# Mutating a minibinder against a HutD family protein

The target is a HutD family protein from Hyphomicrobiales.

Target sequence: MEILKASDRKPMPWKNGGGETIEIAVHPADASLETFDWRLSIATVAVDGPFSTFAGIDRTIAVLTGDGMDMRIDGEPQRLTPETAPFPFQGDSKTEAWLIGGPVRDLNIMSRRTTLRHRMERLDITAPTRIETEGGECLVLAVDACRVGDVVLDVYDVARLAPTSMPVTVEPQGRTRIFVIRLFAA

Starting binder: MTEEERDEAFDEYLELKDPFDEFLDERGLDYDDLTGDEVLALAEEFYRERGLYDPERAYFFFMYYSRQDQ

Modelled complex:
């Protein structure tokens, strides 16, 4: 089990000053925005506007903090808040967002449609919870600090599990929110 | 801007993104080495070169192109 610490990350401010992006993980390692097979990131969005388009990429987005955003995806409205389930959409869709209030922080998983697929779940747990990889690479992101197996995750730390890993137990501290992302061959 | 004008600006961005990448390449410029002010100035020059004398549209193109939303 590999641990990706939030404290090791370097934010990348957007050149327009409207936000910043933190890349949590990418595959292959050191892949660019043009070459990745999958990418997990957190963005801070401080302005209204379109999302970048990514040809042949499937995405799932979840709001981590803020009042949320009103999205329009190929003309179809979708409101996202921290209480909205992770929302899948195509990276090549015409996508715009308007902030409901102040800045939003969001979690994004992207994967290349021809080689991979992904699934993201949000879990609000109050009791020890068993996480299985289901035969895919599995990423567990802590919204609240918690124990995953023998390791404590601080806020926005990620535990990375190989497809063949045995299930791990997440030990909550009161009501604990986590995200579980699984990646599979297409 | 009206909703319609905003939609047109986004469609224009989608159409012009790849041509702008080429515009930078032809000048030997690496986007990663440019500041936001430099990218904006280049977008304005790109618009003028194409006969698109519209500073507001060049600004929205810059805003959309320079977003690293992941």
């Amino acid at each position: 089990m590999e641990i990706l610490k939030a404290s090791d990350r370097k934010p990348m401010p957007w050149k327009n000053g409207g936000g910043e992006t933190i890349e949590i993980a990418v595959h292959p390692a050191d892949a660019s925005l043009e070459t990745f097979d999958w990418r997990l990131s957190i963005a801070t969005v401080a302005v209204d506007g379109p999302f970048s388009t990514f040809a042949g990429i499937d995405r799932t987005i979840a709001v981590l903090t803020g009042d949320g955003m009103d999205m329009r995806i190929d003309g179809e409205p979708q409101r996202l808040t921290p209480e909205t389930a992770p929302f899948p959409f195509q990276g090549d869709s015409k996508t715009e967002a308007w902030l409901i209030g102040g800045p939003v922080r969001d979690l994004n998983i992207m994967s290349r449609r021809t080689t991979l697929r992904h699934r993201m779940e949000r879990l609000d747990i109050t009791a020890p919870t068993r996480i299985e990889t289901e035969g895919g690479e599995c990423l567990v992101l802590a919204v609240d600090a918690c124990r995953v197996g023998d390791v404590v995750l601080d806020v926005y730390d990620v535990a990375r599990l190989a497809p063949t890993s045995m299930p791990v137990t997440v030990e909550p501290q009161g009501r604990t929110r986590i995200f579980v992302i699984r990646l599979f061959a297409a | 801007m009206t909703e319609e004008e905003r939609d047109e600006a986004f469609d224009e961005y989608l159409e012009l993104k790849d041509p702008f990448d080429e515009f930078l390449d032809e000048r030997g410029l690496d986007y990663d080495d440019l500041t936001g002010d430099e990218v904006l100035a280049l977008a304005e020059e790109f618009y003028r070169e194409r006969g698109l004398y519209d500073p507001e549209r060049a600004y929205f193109f810059f805003m959309y192109y320079s977003r690293q939303d992941q």

All structures and changes in binding described here are computed predictions, not experimental observations.

## Phenylalanine 10 to isoleucine, leucine 34 to isoleucine

The binder's Phe10 rests against the target's Pro50, Lys94 and Glu96, and its Leu34 backbone hydrogen-bonds to target Lys15. What if both become isoleucine?

Predicted binding is essentially unchanged, so the starting design remains the incumbent, the best so far. Both isoleucines keep the old contacts, which probably explains the tie.

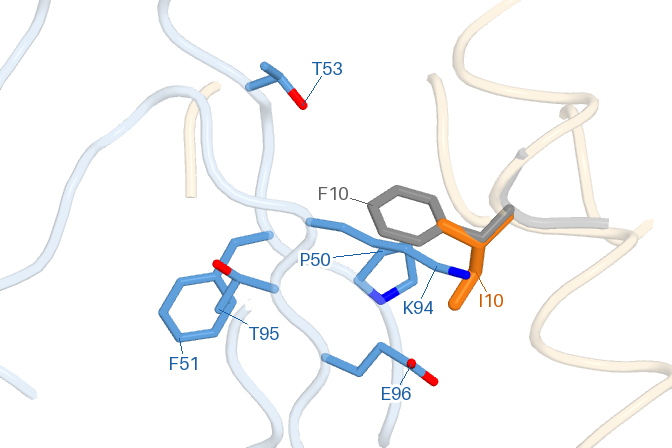
Phenylalanine 10 to isoleucine near Pro50, Lys94 and Glu96, with the old side chain gray, the new one orange and target residues blue. The close-ups each come from a single predicted structure, whose polar contacts are dashed; the text goes by what most predictions agree on, which may be fewer bonds.

## Leucine 14 to lysine, arginine 67 to tyrosine, glutamine 68 to arginine

Binder Leu14 grazes target Thr53, Arg67 lies against the target's Trp14, Pro50 and Phe51, and Gln68 bonds through its backbone to Trp14 and Thr21. How do these replacements fare?

The candidate is predicted to diminish binding and is dropped. Arg68 gains a salt bridge to target Glu34 but loses the old backbone bonds, Tyr67 lacks arginine's bond to the Pro50 backbone, and Lys14 finds no lasting partner. Any of these could contribute.

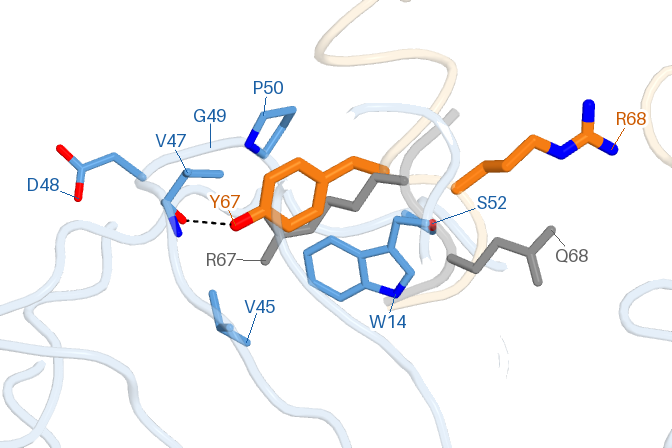
Arginine 67 to tyrosine and glutamine 68 to arginine, near target Trp14, Pro50 and Ser52.

## Arginine 67 to histidine

Besides packing, the binder's Arg67 hydrogen-bonds to the backbone of target Pro50. Can histidine stand in?

Modelled binding holds about level, and the incumbent stays. His67 loses that bond but still lies against target Trp14 and keeps its backbone bond to Ser52, which may be enough.

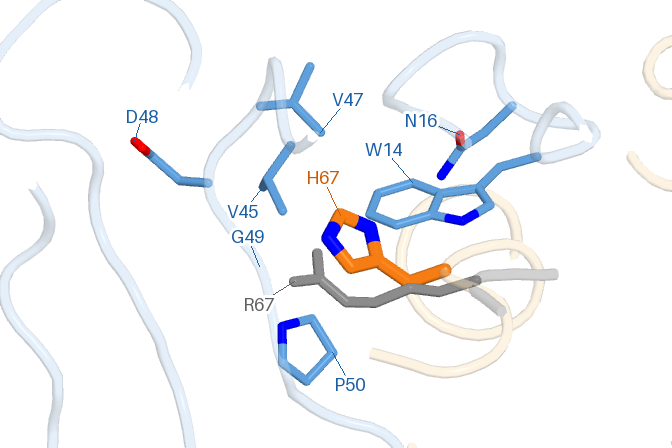
Arginine 67 to histidine, near target Trp14, Gly49 and Pro50.

## Tyrosine 64 to phenylalanine, serine 66 to arginine

In the binder's third helix, Tyr64 touches target Pro50, and Ser66 sits against Lys15 and Asn16. What comes of removing a hydroxyl from one and adding a long, charged chain at the other?

The pair is predicted to diminish binding sharply and is discarded. The model cannot place this binder reliably, so its contacts are unknown. Arginine might crowd or repel Lys15, but that is conjecture.

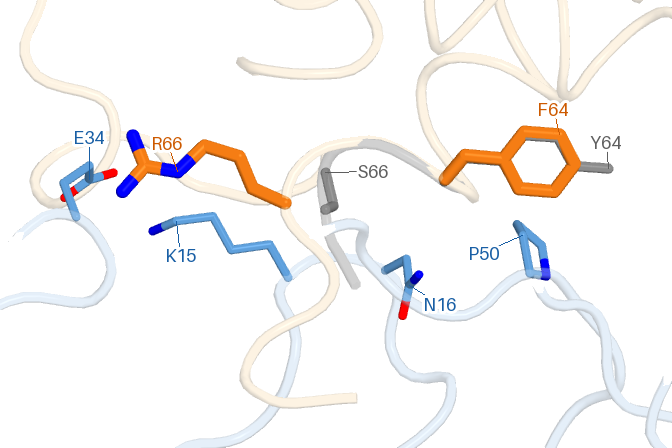
Serine 66 to arginine and tyrosine 64 to phenylalanine, laid onto the incumbent's pose near target Lys15, Asn16 and Pro50.

## Leucine 14 to phenylalanine

Leu14, in the binder's first helix, only brushes target Thr53. What does an aromatic ring do here?

The mutation is predicted to boost binding, and this candidate becomes the incumbent. Phe14 reaches the target's Pro50, Lys94 and Glu96, while neighboring Phe10 trades Lys94 for Gly49. The broad ring likely covers the proline and the hydrocarbon stems of the charged residues, outweighing a lost salt bridge between binder Glu3 and target Arg72.

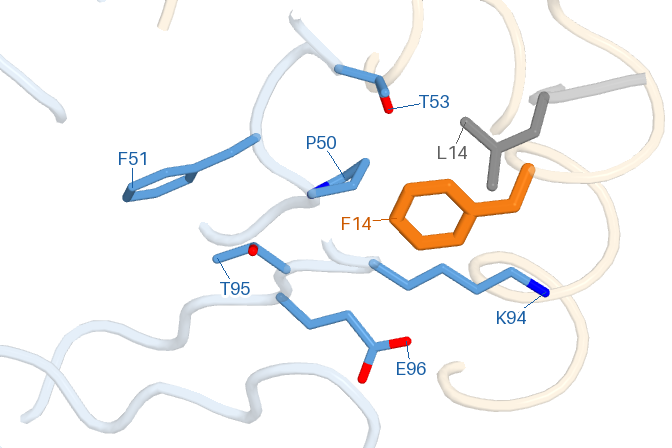
Leucine 14 to phenylalanine, near target Pro50, Lys94 and Glu96.

## Phenylalanine 10 to methionine, valine 39 to serine

Binder Phe10 now contacts the target's Gly49, Pro50, Glu96 and Trp98, while Val39 scarcely meets Lys15. Will a flexible chain and a small polar one serve?

Together they are predicted to diminish binding, and neither is kept. Met10 retains the ring's partners and adds Asp48, and Ser39 remains marginal, so these contacts do not explain the decline.

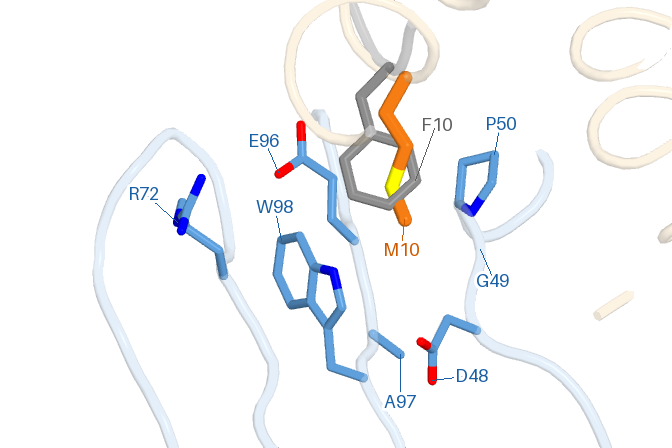
Phenylalanine 10 to methionine, near target Asp48, Pro50, Glu96 and Trp98.

## Glycine 36 to isoleucine, serine 66 to phenylalanine

The binder's Gly36 skims target Lys15, and Ser66 nestles against Lys15 and Asn16. How does the site respond to larger hydrophobic groups?

A steep fall in predicted binding rules this candidate out. Both new residues contact Lys15, and Phe66 forms backbone bonds with Lys15 and Asn16, though it no longer packs against the latter. Bulk may strain the fit, but neither mutation is tested alone.

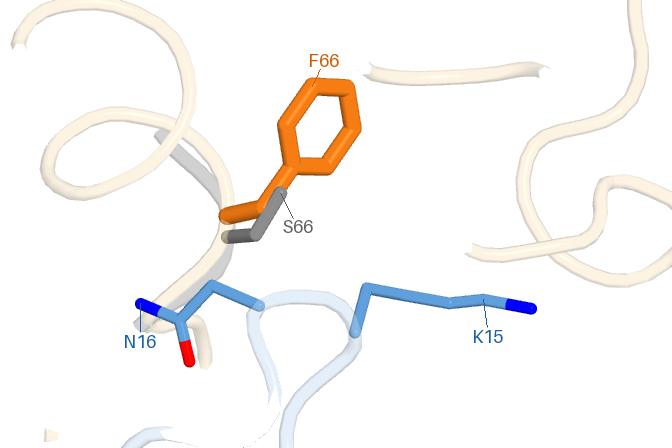
Serine 66 to phenylalanine, beside target Lys15 and Asn16.

## Phenylalanine 10 to valine

Binder Phe10 spans the target surface from Gly49 and Pro50 to Glu96 and Trp98. Can valine do its job?

This mutation alone is predicted to diminish binding greatly, so Phe10 stays. Val10 touches only Glu96, and binder Asp7 loses its salt bridge to target Arg72. Isoleucine was tolerated before Phe14 arrived, but valine is probably too short for this patch.

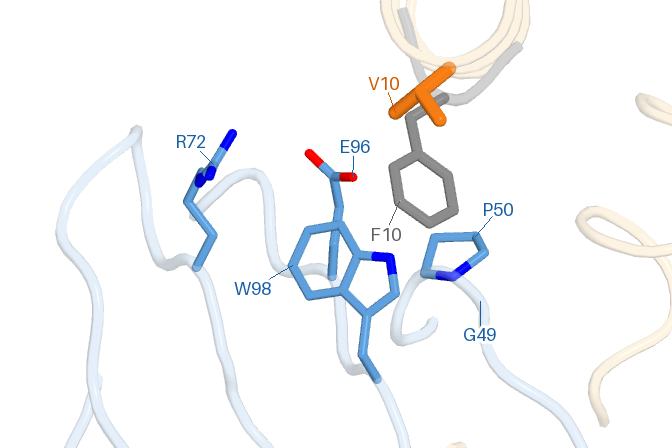
Phenylalanine 10 to valine, near target Pro50, Glu96 and Trp98.

## Serine 66 to tyrosine, glutamine 68 to alanine

Binder Ser66 adjoins target Lys15 and Asn16, while Gln68 makes backbone bonds to Trp14 and Thr21. What if the first grows and the second shrinks?

The combination is predicted to diminish binding and is set aside. Tyr66 leaves its old partners for the target's Trp14, Pro50 and Ser52, and binder Arg67 loses bonds to the Val47 and Asp48 backbones. Ala68 now bonds to Ser52. The tail seems to settle into a less favorable position.

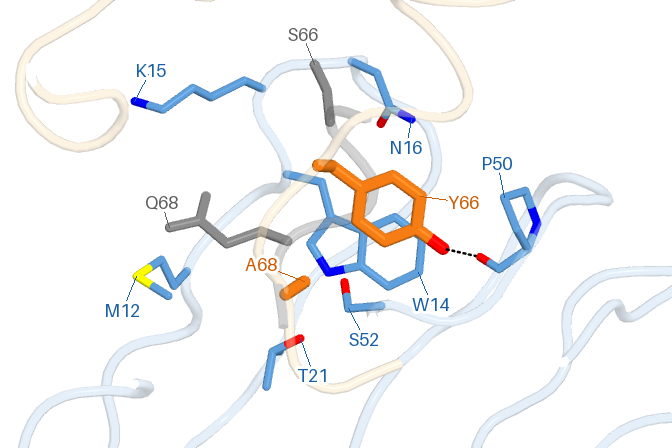
Serine 66 to tyrosine and glutamine 68 to alanine, near target Trp14, Lys15, Asn16 and Ser52.

## Glutamine 68 to glycine, aspartate 69 to proline

In the binder's tail, Gln68 lies against target Trp14, and Asp69 hydrogen-bonds to Thr21 and forms a salt bridge with Arg39. What happens with flexible glycine followed by rigid proline?

The pair is predicted to boost binding and joins the incumbent. Gly68 makes only glancing contact, while Pro69 packs against the target's Met12, Thr21, Leu33 and Arg39 and bonds to Thr21 through its backbone. Binder Ser66 gains backbone bonds with Lys15 and Asn16. A better-seated tail may repay the lost salt bridge, though the credit cannot be divided.

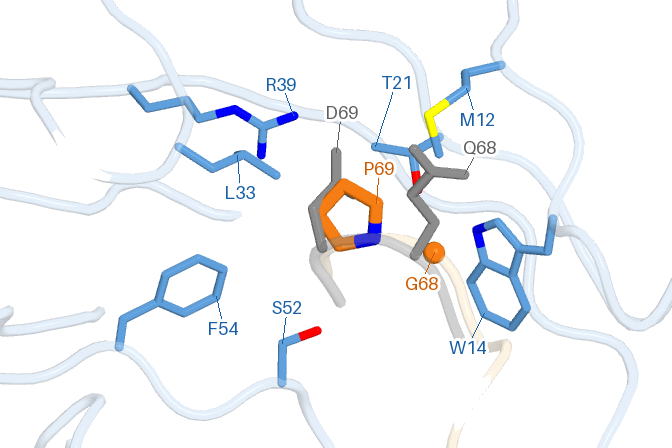
Aspartate 69 to proline and glutamine 68 to glycine, near target Met12, Thr21, Leu33 and Arg39.

## Glutamine 70 to histidine

The binder's terminal Gln70 touches target Ala43 and Phe51 and hydrogen-bonds to Arg59 and Asp106. Does histidine change anything?

Predicted binding barely moves, so Gln70 remains. His70 preserves those interactions and adds Trp14 and Ser52. Either polar side chain seems able to satisfy Asp106, and the extra contacts bring no evident benefit.

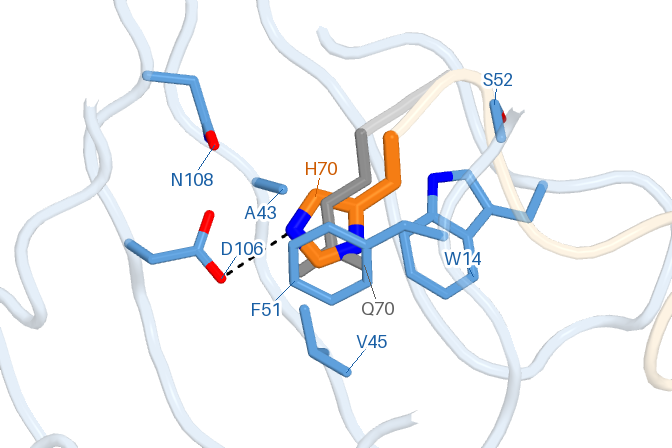
Glutamine 70 to histidine, near target Trp14, Phe51 and Asp106.

## Phenylalanine 14 to leucine, glycine 68 to glutamine, proline 69 to asparagine

Binder Phe14 covers target Pro50, Lys94 and Glu96, Gly68 makes only light contact, and Pro69 sits among Met12, Thr21, Leu33 and Arg39. What follows from restoring two starting residues and adding asparagine?

The candidate is predicted to diminish binding severely and goes no further. Leu14 retains only Lys94, Asn69 only Thr21, and Gln68 hardly engages. Thinner packing at both helix and tail is the likely cost.

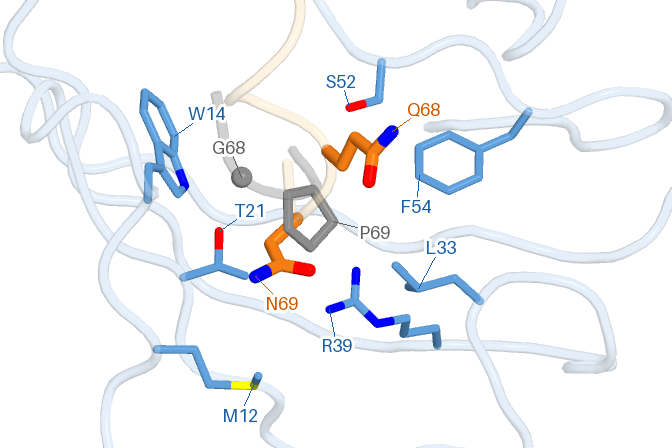
Proline 69 to asparagine and glycine 68 to glutamine, near target Thr21, Leu33 and Ser52.

## Phenylalanine 14 to isoleucine

The binder's Phe14 ring lies across target Pro50, Lys94 and Glu96. Is a branched hydrophobic side chain equivalent?

The swap is predicted to diminish binding, and Phe14 is retained. Ile14 merely grazes Thr53, like the original leucine, and binder Phe10 loses Gly49 and Trp98. The ring apparently supplies reach and helps seat its neighbor.

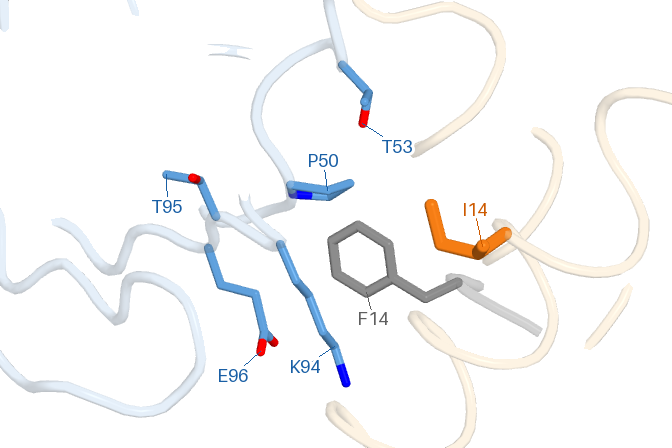
Phenylalanine 14 to isoleucine, near target Pro50, Thr53, Lys94 and Glu96.

## Arginine 50 to lysine, glutamate 56 to glutamine, serine 66 to alanine

Binder Arg50 and Glu56 have no persistent target partners, while Ser66 packs and shares backbone bonds with target Lys15 and Asn16. What do these conservative mutations add up to?

They are predicted to boost binding, and all are carried forward. Lys50 and Gln56 stay off the interface and Ala66 keeps serine's interactions, so their contacts offer no explanation. Alanine favors helices and might steady this one, but the other mutations could also contribute.

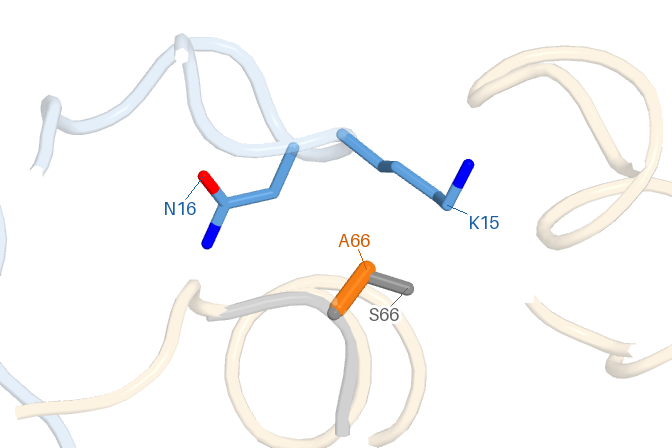
Serine 66 to alanine, beside target Lys15 and Asn16.

## Phenylalanine 14 to histidine, glycine 68 to aspartate

Binder Phe14 rests on target Pro50, Lys94 and Glu96, and Gly68 brushes Trp14, Thr21 and Ser52. How do a polar ring and an acid compare?

This candidate is predicted to diminish binding, leaving the incumbent in place. His14 hydrogen-bonds to Glu96 but loses Pro50, and Asp68 presses against target Trp14. Either the missing proline contact or a charge beside tryptophan could be responsible.

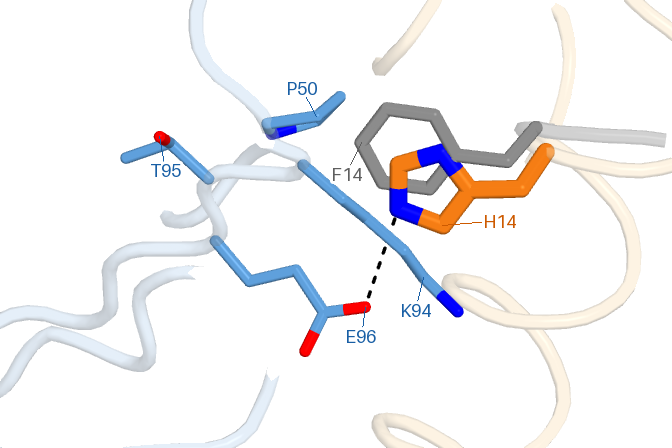
Phenylalanine 14 to histidine, near target Pro50, Lys94 and Glu96.

## Phenylalanine 10 to glutamate, lysine 17 to proline

Binder Phe10 lies against target Gly49, Pro50, Glu96 and Trp98, while Lys17 just reaches Thr53. What do an acid and a proline do in this helix?

Predicted binding drops heavily, with no trustworthy pose, and the candidate is rejected. Glutamate could repel target Glu96 and proline could disrupt the helix, but both ideas rest on general chemistry alone.

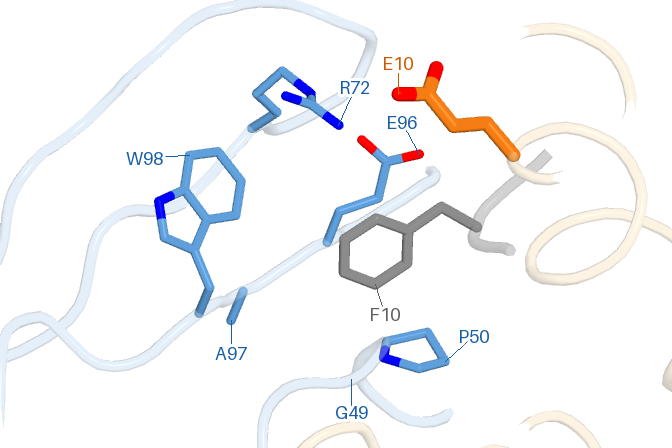
Phenylalanine 10 to glutamate, laid onto the incumbent's pose near target Pro50, Glu96 and Trp98.

## Proline 69 to threonine

In the incumbent, Pro69 touches target Leu33 and bonds through its backbone to Thr21. Does the ring matter?

The prediction is effectively a tie, and Pro69 stays. Thr69 keeps both interactions, adding contact with target Phe54 and a hydrogen bond to Arg39. A compact residue that preserves this footing appears sufficient.

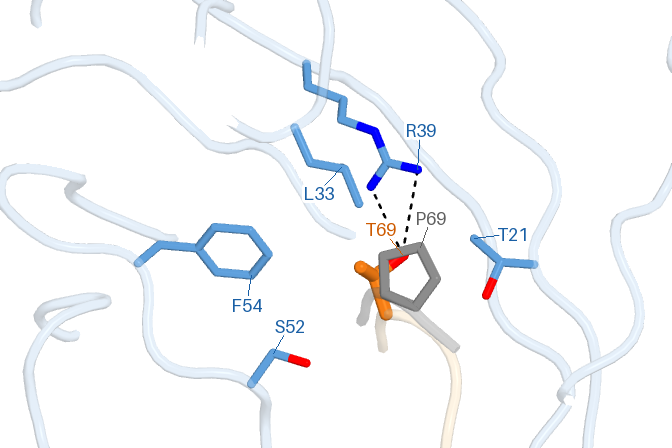
Proline 69 to threonine, near target Thr21, Leu33, Arg39 and Phe54.

## Tyrosine 13 to lysine

Binder Tyr13 leans on target Pro50. Can lysine take its place?

The mutation is predicted to diminish binding substantially and is not kept. Lys13 still touches Pro50, but binder Phe10 slips off Gly49 and Trp98. Tyrosine's ring may hold the helix in position, a role that a new salt bridge from binder Asp11 to target Lys94 does not replace.

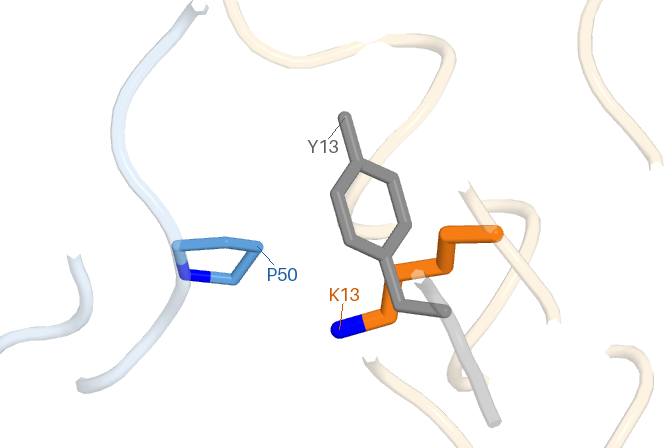
Tyrosine 13 to lysine, beside target Pro50.

## What this target wants from a binder

The best design carries leucine 14 to phenylalanine, arginine 50 to lysine, glutamate 56 to glutamine, serine 66 to alanine, glutamine 68 to glycine and aspartate 69 to proline. It has a confidently modelled interface and is predicted to bind far better than the start.

Final binder: MTEEERDEAFDEYFELKDPFDEFLDERGLDYDDLTGDEVLALAEEFYREKGLYDPQRAYFFFMYYARGPQ

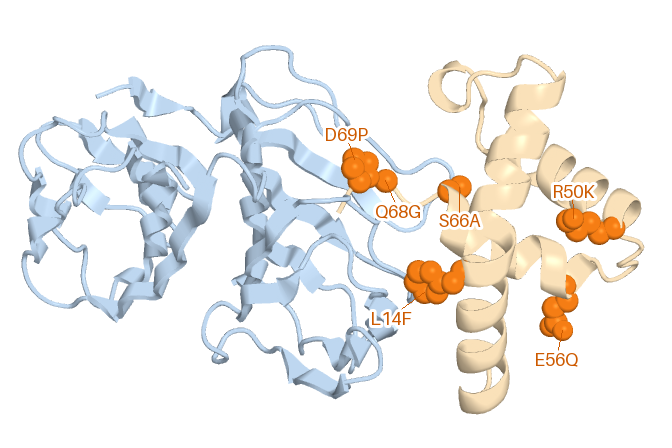
The final complex, with the target pale blue, the binder pale orange and the side chains that differ from the start as orange spheres.

The predictions favor aromatic rings at binder positions 10, 13 and 14, clustered around target Pro50 and extending to Lys94, Glu96 and Trp98. Valine at 10, lysine at 13 and smaller aliphatic residues at 14 all fare worse.

Against target Lys15 and Asn16, they favor a small residue at binder position 66. Every candidate with a bulky one loses ground, although each carries another mutation too.

In the binder's tail, they favor arginine or histidine at 67 against target Trp14, glycine at 68 followed by proline or threonine near Thr21 and Leu33, and glutamine or histidine at 70 to bond with Asp106. Avoid trading this packing for an extra salt bridge or hydrogen bond, which does not reliably improve predicted binding.